# A minibinder for a plasmid maintenance killer protein

The target is the plasmid maintenance system killer protein from Azospirillum.

Target sequence: MAILSFADNRLEHLYRTEECPDIGADLRARILLALDRLNVVSHLQELKLPRSLRLSKDHREPNRFRIHVKDATWISFVWQHPDCLEVRLE

Starting minibinder: NFLDLSPDEKFDANVEEAEAEAARRAAESGGIYRIFLVEVVVGDTYFDLLSSAATDEEARELAKQFARENGVPDDAEFDVFPGRPRRYKSQ

This is the structural model for those sequences.
Amino acid sequence: MAILSFADNRLEHLYRTEECPDIGADLRARILLALDRLNVVSHLQELKLPRSLRLSKDHREPNRFRIHVKDATWISFVWQHPDCLEVRLE
Amino acid sequence: NFLDLSPDEKFDANVEEAEAEAARRAAESGGIYRIFLVEVVVGDTYFDLLSSAATDEEARELAKQFARENGVPDDAEFDVFPGRPRRYKSQ
């Protein structure tokens, strides 16, 4: 139940340092909270909550899912129970 | 009217107060604070709020207070999703 890898270096930097002066506080908070949720869940169905994540499957890749952050911004990841891999912004 | 805002607008309306509270808590706790997402459910609709708090229960109460001040019905449900502890970086 952890994020094992990122496919997005800037997202990884934000997650590890919480520093990104180029985005607003509201988007940063939503991204960090979403990543914290990914890092603690043990089963994919736990990501159905909070409802605002609107968990959905990415039909372009096996086992890739996405959760909503804000406006047109989503985070996608590969689910490899109980972990998340290749986490990136969409 | 707050209730007419979109979920993203509702979250944005709350975020400045939550960040000010995070700064106050960090000053009192050696630079450590915690943020929570509190999802407010009213019937079939929902929106999220940000709370800076020490515990899940405090985060819920802060969200309830903000919601009450903005006309949210008293029978709303408040679901709490904690963030990790964070170090405040003011510079």
């Amino acid at each position: 139940m952890a994020i094992l890898s990122f496919a997005d270096n800037r997202l990884e930097h934000l997650y590890r340092t919480e520093e990104c002066p180029d985005i607003g506080a509201d988007l940063r908070a939503r991204i960090l909270l979403a990543l914290d949720r990914l890092n603690v869940v043990s089963h994919l169905q736990e990501l159905k909550l909070p409802r605002s994540l609107r968990l959905s499957k990415d039909h372009r890749e096996p086992n890739r899912f996405r959760i909503h952050v804000k406006d047109a911004t989503w985070i996608s990841f590969v689910w490899q129970h109980p972990d998340c891999l290749e986490v990136r912004l969409e | 009217n707050f209730l007419d805002l979109s979920p993203d607008e509702k979250f944005d309306a709350n975020v400045e107060e939550a960040e000010a509270e995070a700064a106050r808590r960090a000053a009192e706790s050696g630079g450590i604070y915690r943020i929570f997402l509190v999802e407010v459910v009213v019937g079939d609709t929902y929106f999220d709020l940000l709370s800076s708090a020490a515990t899940d229960e405090e985060a819920r109460e802060l969200a309830k207070q903000f919601a009450r001040e903005n006309g949210v019905p008293d029978d709303a449900e408040f679901d709490v999703f904690p963030g990790r502890p964070r170090r405040y970086k003011s510079q």

All structures here are computed, and each change is judged from a model's assessment of the interface, with nothing measured.

## The first helix and the tail loop

The first variant, D8E, leaves predicted binding essentially unchanged. In the binder's first helix, Asp8 forms a salt bridge with target Arg30 and a hydrogen bond to the backbone of target Asp71, whose negative charge lies close by. The longer glutamate keeps the hydrogen bond and the like-charged neighbor but loses the bridge, which appears dispensable. The starting design remains the running best.

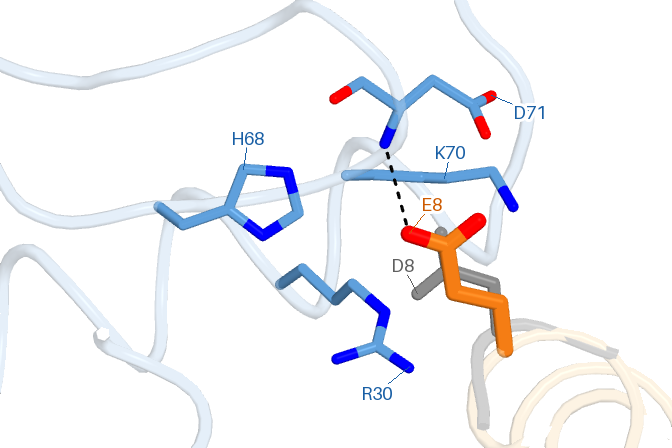
D8E beside target Arg30, His68, Lys70 and Asp71, with the old side chain in gray, the new one in orange and target residues in blue. Dashes in these pictures mark polar contacts in a single prediction; the discussion ignores those that don't recur across predictions.

R86H comes out about level in the prediction. Arg86, in the loop near the binder's C-terminus, pairs with target Glu18 and Asp36 and lies against Leu32. Histidine is shorter and usually neutral, and it keeps only the link to Glu18, now through a hydrogen bond and close contact. Binder Arg84 still pairs with both acids, which may explain the tolerance. Arg86 stays.

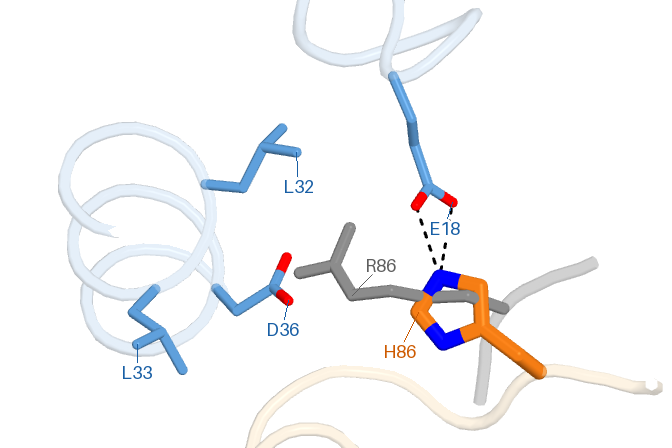
R86H with target Glu18, Leu32, Leu33 and Asp36.

With P7N+N14S, predicted binding is improved. Both positions are in the binder's first helix: residue 7 only grazes target Arg30 before and after, and residue 14 has no lasting target contact in either form. Elsewhere, binder Arg84 settles against target Glu18, while binder Glu39 loses a hydrogen bond and Arg86 some close contact. These shifts do not explain the gain, and this variant cannot separate the two changes. Both enter the running best.

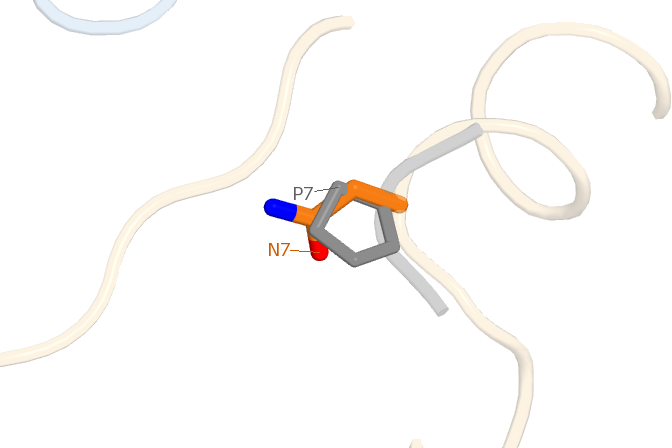
P7N, with no target residue near enough to appear.

## The sheet and its neighboring loop

E39R+D79N is expected to be a much weaker binder. Glu39, on the binder's first strand, and Asp79, on its third, both form salt bridges with target Arg51. Glu39 also rests against target Pro50 and Arg51 and hydrogen-bonds to the backbone of Arg51 and Ser52. The model cannot place the variant reliably, so its new contacts are unknown. Reversing one negative charge and erasing the other plausibly makes this patch unwelcoming to an arginine. Both acids are retained.

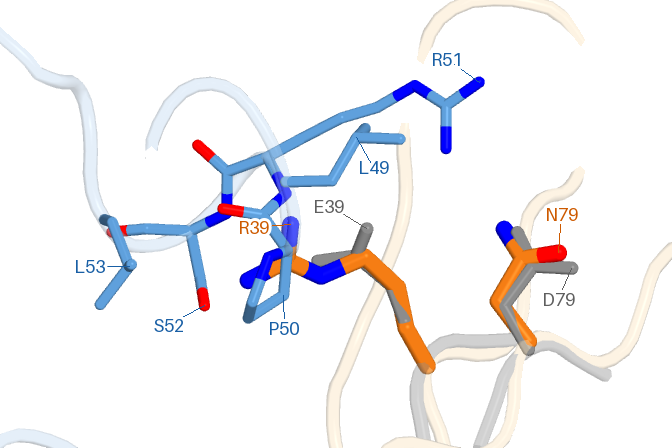
E39R+D79N laid onto the earlier design's pose, beside target Leu49, Pro50, Arg51, Ser52 and Leu53.

E39Y+R84F is predicted to weaken binding. On the binder, Tyr39 still touches target Pro50 but gives up the glutamate's salt bridge and backbone hydrogen bonds. Phe84 lies against target Asp36 and Val40, whereas Arg84 pairs with Glu18 and Asp36 and hydrogen-bonds to the backbone of Tyr15. Aromatic rings seem to be poor substitutes for these charged contacts, though the cost cannot be assigned to either site. Neither change is kept.

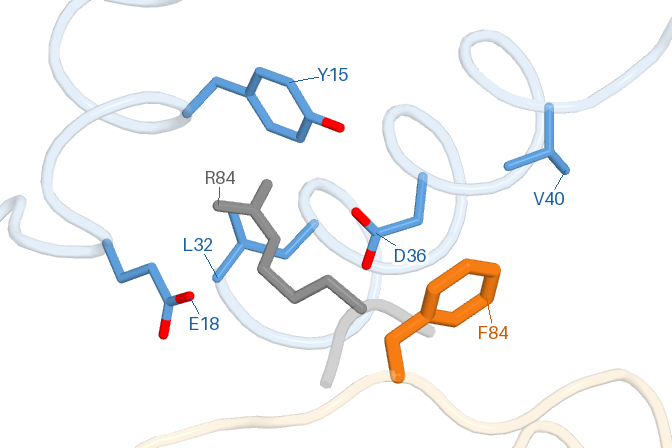
R84F with target Tyr15, Glu18, Leu32, Asp36 and Val40.

I35M comes out ahead in the prediction. Ile35, on the binder's first strand, rests against Leu33 in a target helix, and methionine only brushes that residue. Meanwhile, binder Arg86 regains close contact with target Glu18 and Leu32 and a salt bridge to Asp36. A flexible, unbranched side chain may let the neighboring loop settle differently, but the direct contact does not account for the gain. Met35 joins the running best.

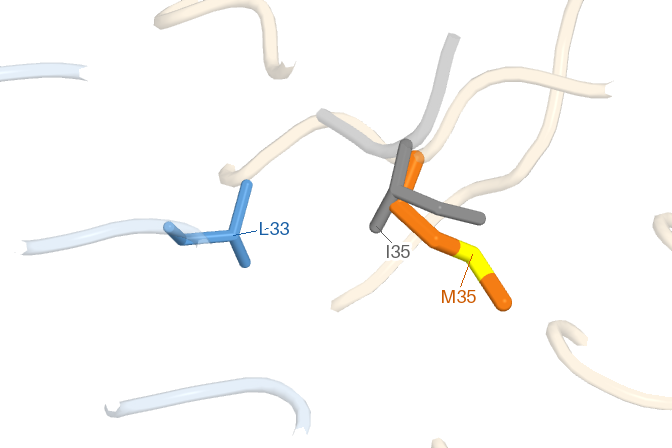
I35M next to target Leu33.

For F36L+Y46M, predicted binding is sharply reduced. Binder Phe36 makes only glancing contact with target Leu33, and leucine loses even that. Tyr46, on the binder's second strand, covers target Arg51 and Ser52, while methionine reaches only Arg51. The bridge from binder Asp79 to Arg51 also disappears, as does the contact of binder Phe81 with target Arg37. The tyrosine ring may give Arg51 a broad surface to lie on, and Phe36 may support the binder's fold. Either loss could be responsible, and both rings stay.

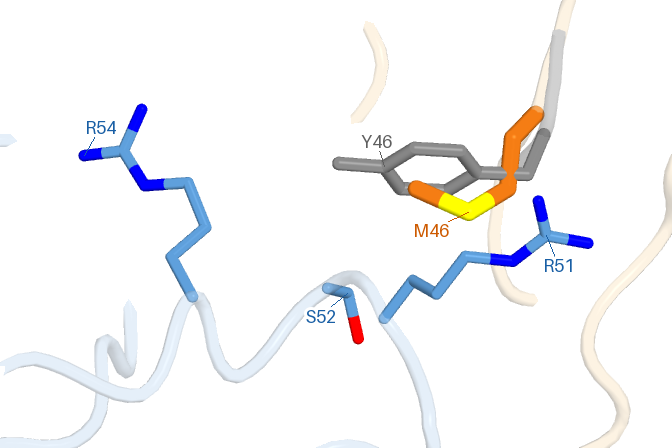
Y46M with target Arg51, Ser52 and Arg54.

## Helix positions and the tail arginines

E17K makes no appreciable difference to predicted binding. Neither side chain at this position in the binder's first helix keeps contact with the target, which probably explains why a charge reversal is tolerated. The running best keeps Glu17.

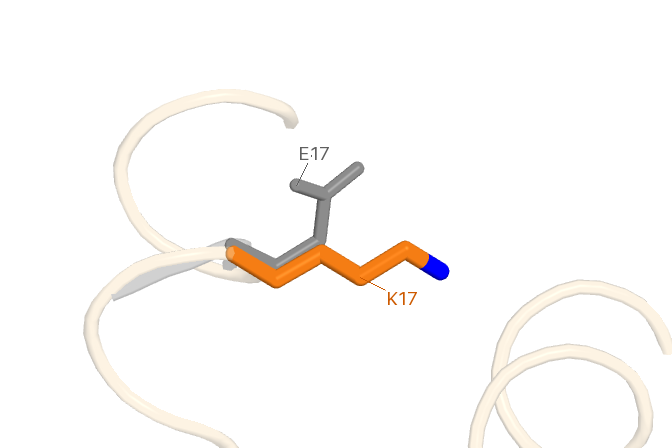
E17K, with no target residue within drawing range.

R84V+R86S is far inferior by the score. Binder Val84 touches target Asp36 and Val40, and Ser86 loses touch with the target, so the arginines' salt bridges to Glu18 and Asp36 are gone. The binder shifts, and its Asp12 and Val15 leave target Asp26. Since histidine is tolerated at 86 while Arg84 is present, the likely lesson is that this acidic patch needs at least one positive partner. Both arginines are retained.

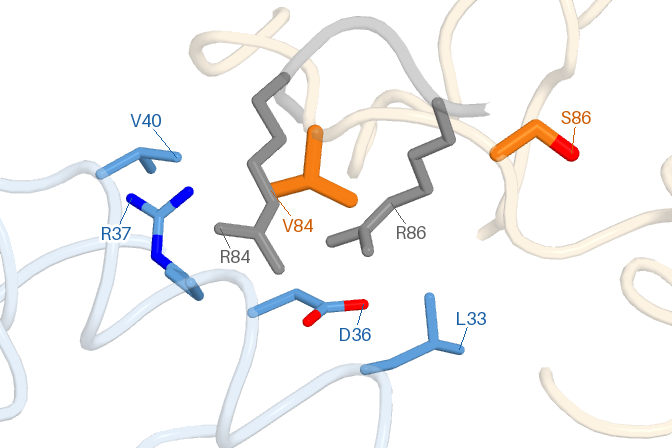
R84V+R86S with the old binder laid onto the new pose, near target Leu33, Asp36, Arg37 and Val40.

Restoring the original proline with N7P leaves predicted binding about the same. Either residue at binder position 7 makes only a faint contact with target Arg30. This suggests that N14S carried the earlier gain of the pair, although the design has since acquired Met35. Asn7 remains in the running best.

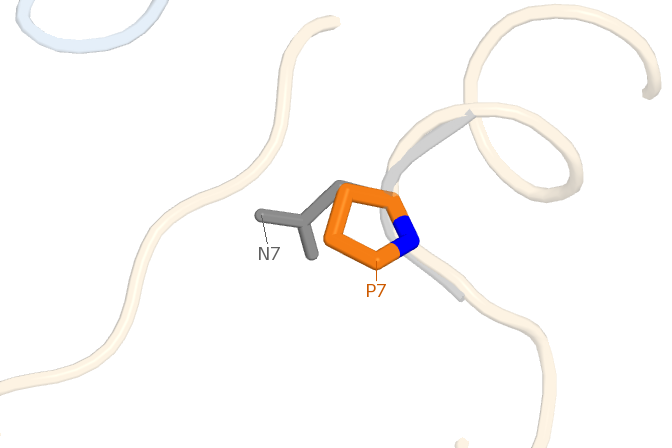
N7P, with no target residue close enough to show.

V15L is neither ahead nor behind in the prediction. Val15, in the binder's first helix, touches target Asp26, and the longer leucine reaches Ala25 as well. Binder Asp12 gains a salt bridge to target Arg30, while binder Leu50 loses contact with target Ala29. There seems to be room for a larger nonpolar group here, without a net reward. Val15 stays.

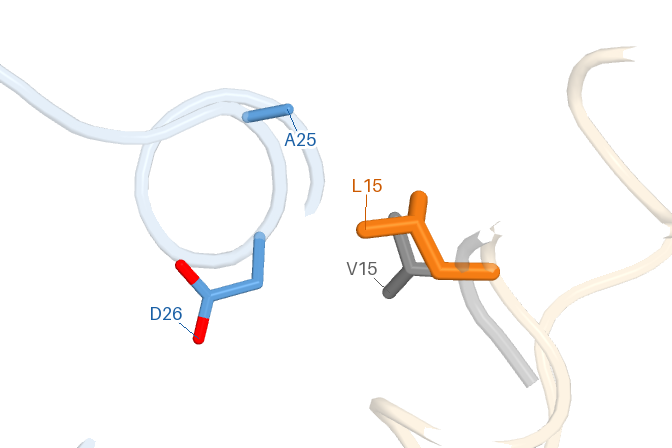
V15L beside target Ala25 and Asp26.

R25A is expected to be a stronger binder. Position 25, late in the binder's first helix, has no persistent target contact as arginine or alanine. In the new model, however, binder Met35 nestles against target Ala29, Leu32 and Leu33, while binder Leu37 and Leu50 give up their contacts with Leu33 and Ala29, respectively. Alanine suits helices and may subtly alter how the helix and sheet fit together, so any benefit is presumably indirect. Ala25 is carried into the running best.

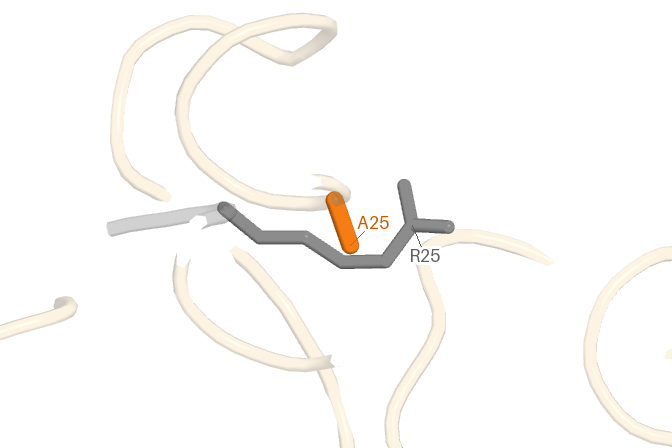
R25A, with no target residue near enough to draw.

## The rim and outer surface

With S29N, predicted binding is effectively unchanged. The position lies in the loop after the binder's first helix, and neither small polar residue engages the target. Ser29 is retained.

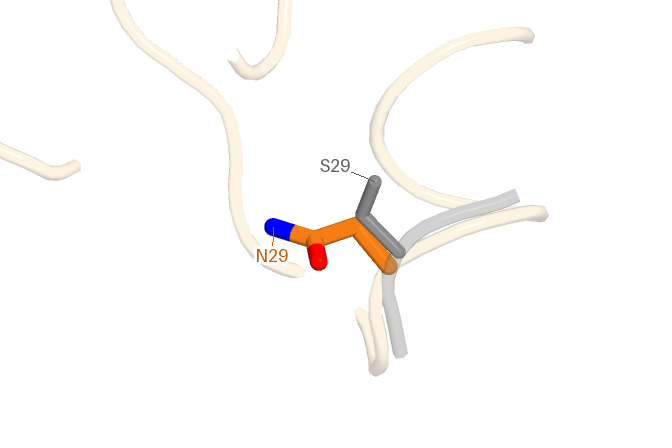
S29N, with no target residue in drawing range.

D12Y+F81W comes out behind in the prediction. Binder Asp12 forms a salt bridge with target Lys70, despite sitting near the like-charged Asp26. Tyrosine abandons both for target Arg30, and binder Asp8 loses its contacts with Arg30 and Lys70. On the binder's third strand, Trp81 touches the same target residues as Phe81: Arg37, Leu49 and Pro50. The disrupted charge pairs are the more visible cause, but a poorer fit of the larger ring cannot be excluded. Neither change is adopted.

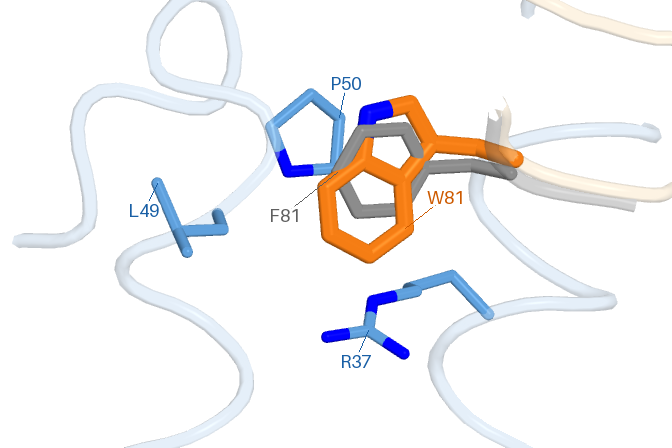
F81W with target Arg37, Leu49 and Pro50.

E9Q+E17R leaves predicted binding much as it was. Both positions in the binder's first helix stay clear of the target before and after. As with E17K, making this surface more positive has no evident effect, and the glutamates remain.

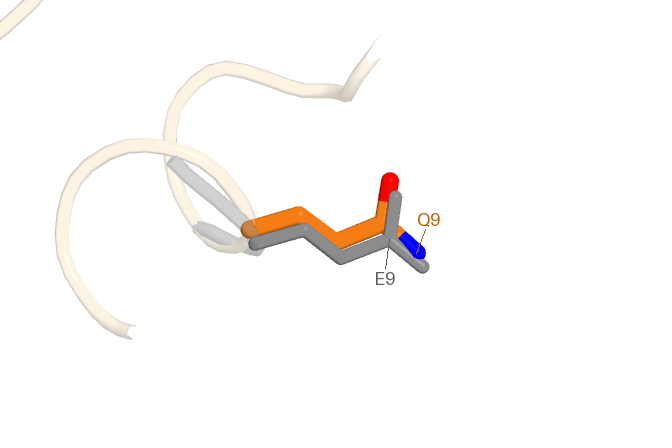
E9Q, with no target residue close enough to appear.

A54S is roughly equal to the running best by the score. Neither residue at this binder loop position holds a target contact. Binder Leu50 returns to target Ala29 without apparent benefit, and Ala54 is kept.

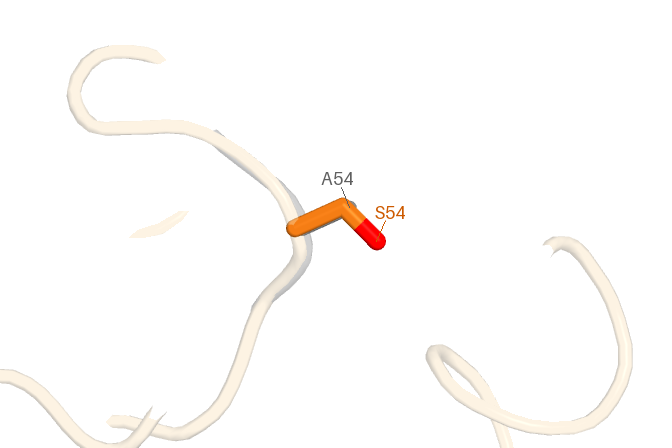
A54S, with no target residue near enough to show.

## What the target asks of a binder

The best design overall combines P7N+N14S+I35M+R25A. It is predicted to bind far better than the starting design, and its interface is modelled with confidence.

Final minibinder: NFLDLSNDEKFDASVEEAEAEAARAAAESGGIYRMFLVEVVVGDTYFDLLSSAATDEEARELAKQFARENGVPDDAEFDVFPGRPRRYKSQ

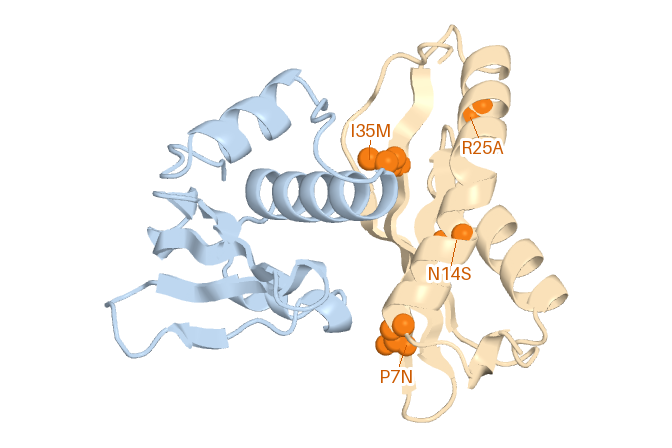
The final complex, with the target in pale blue, the binder in pale orange and the side chains that differ from the start as orange spheres.

The predictions favor charges that complement each patch of the target. Target Arg51 is best met by an acid at binder position 39, with Tyr46 alongside and Asp79 left in place. Target Glu18 and Asp36 call for a positive side chain, supplied chiefly by binder Arg84, while position 86 accepts histidine. In the first helix, binder Asp8 and Asp12 pair with target Arg30 and Lys70, although glutamate serves equally well at 8.

Between these charged sites, the models favor nonpolar surfaces: binder Met35 against target Ala29, Leu32 and Leu33, and binder Phe81 against target Arg37, Leu49 and Pro50. The improvements come from methionine at 35 and from changes with little or no target contact, so the residues behind the interface deserve attention too.

The changes to avoid, on these predictions, are removing the acids facing Arg51, stripping both tail arginines, replacing Phe36 and Tyr46 with nonaromatic residues, and trading charged contacts for bulky rings. Each unfavorable variant carries two changes, so these cautions apply most firmly to the pairs.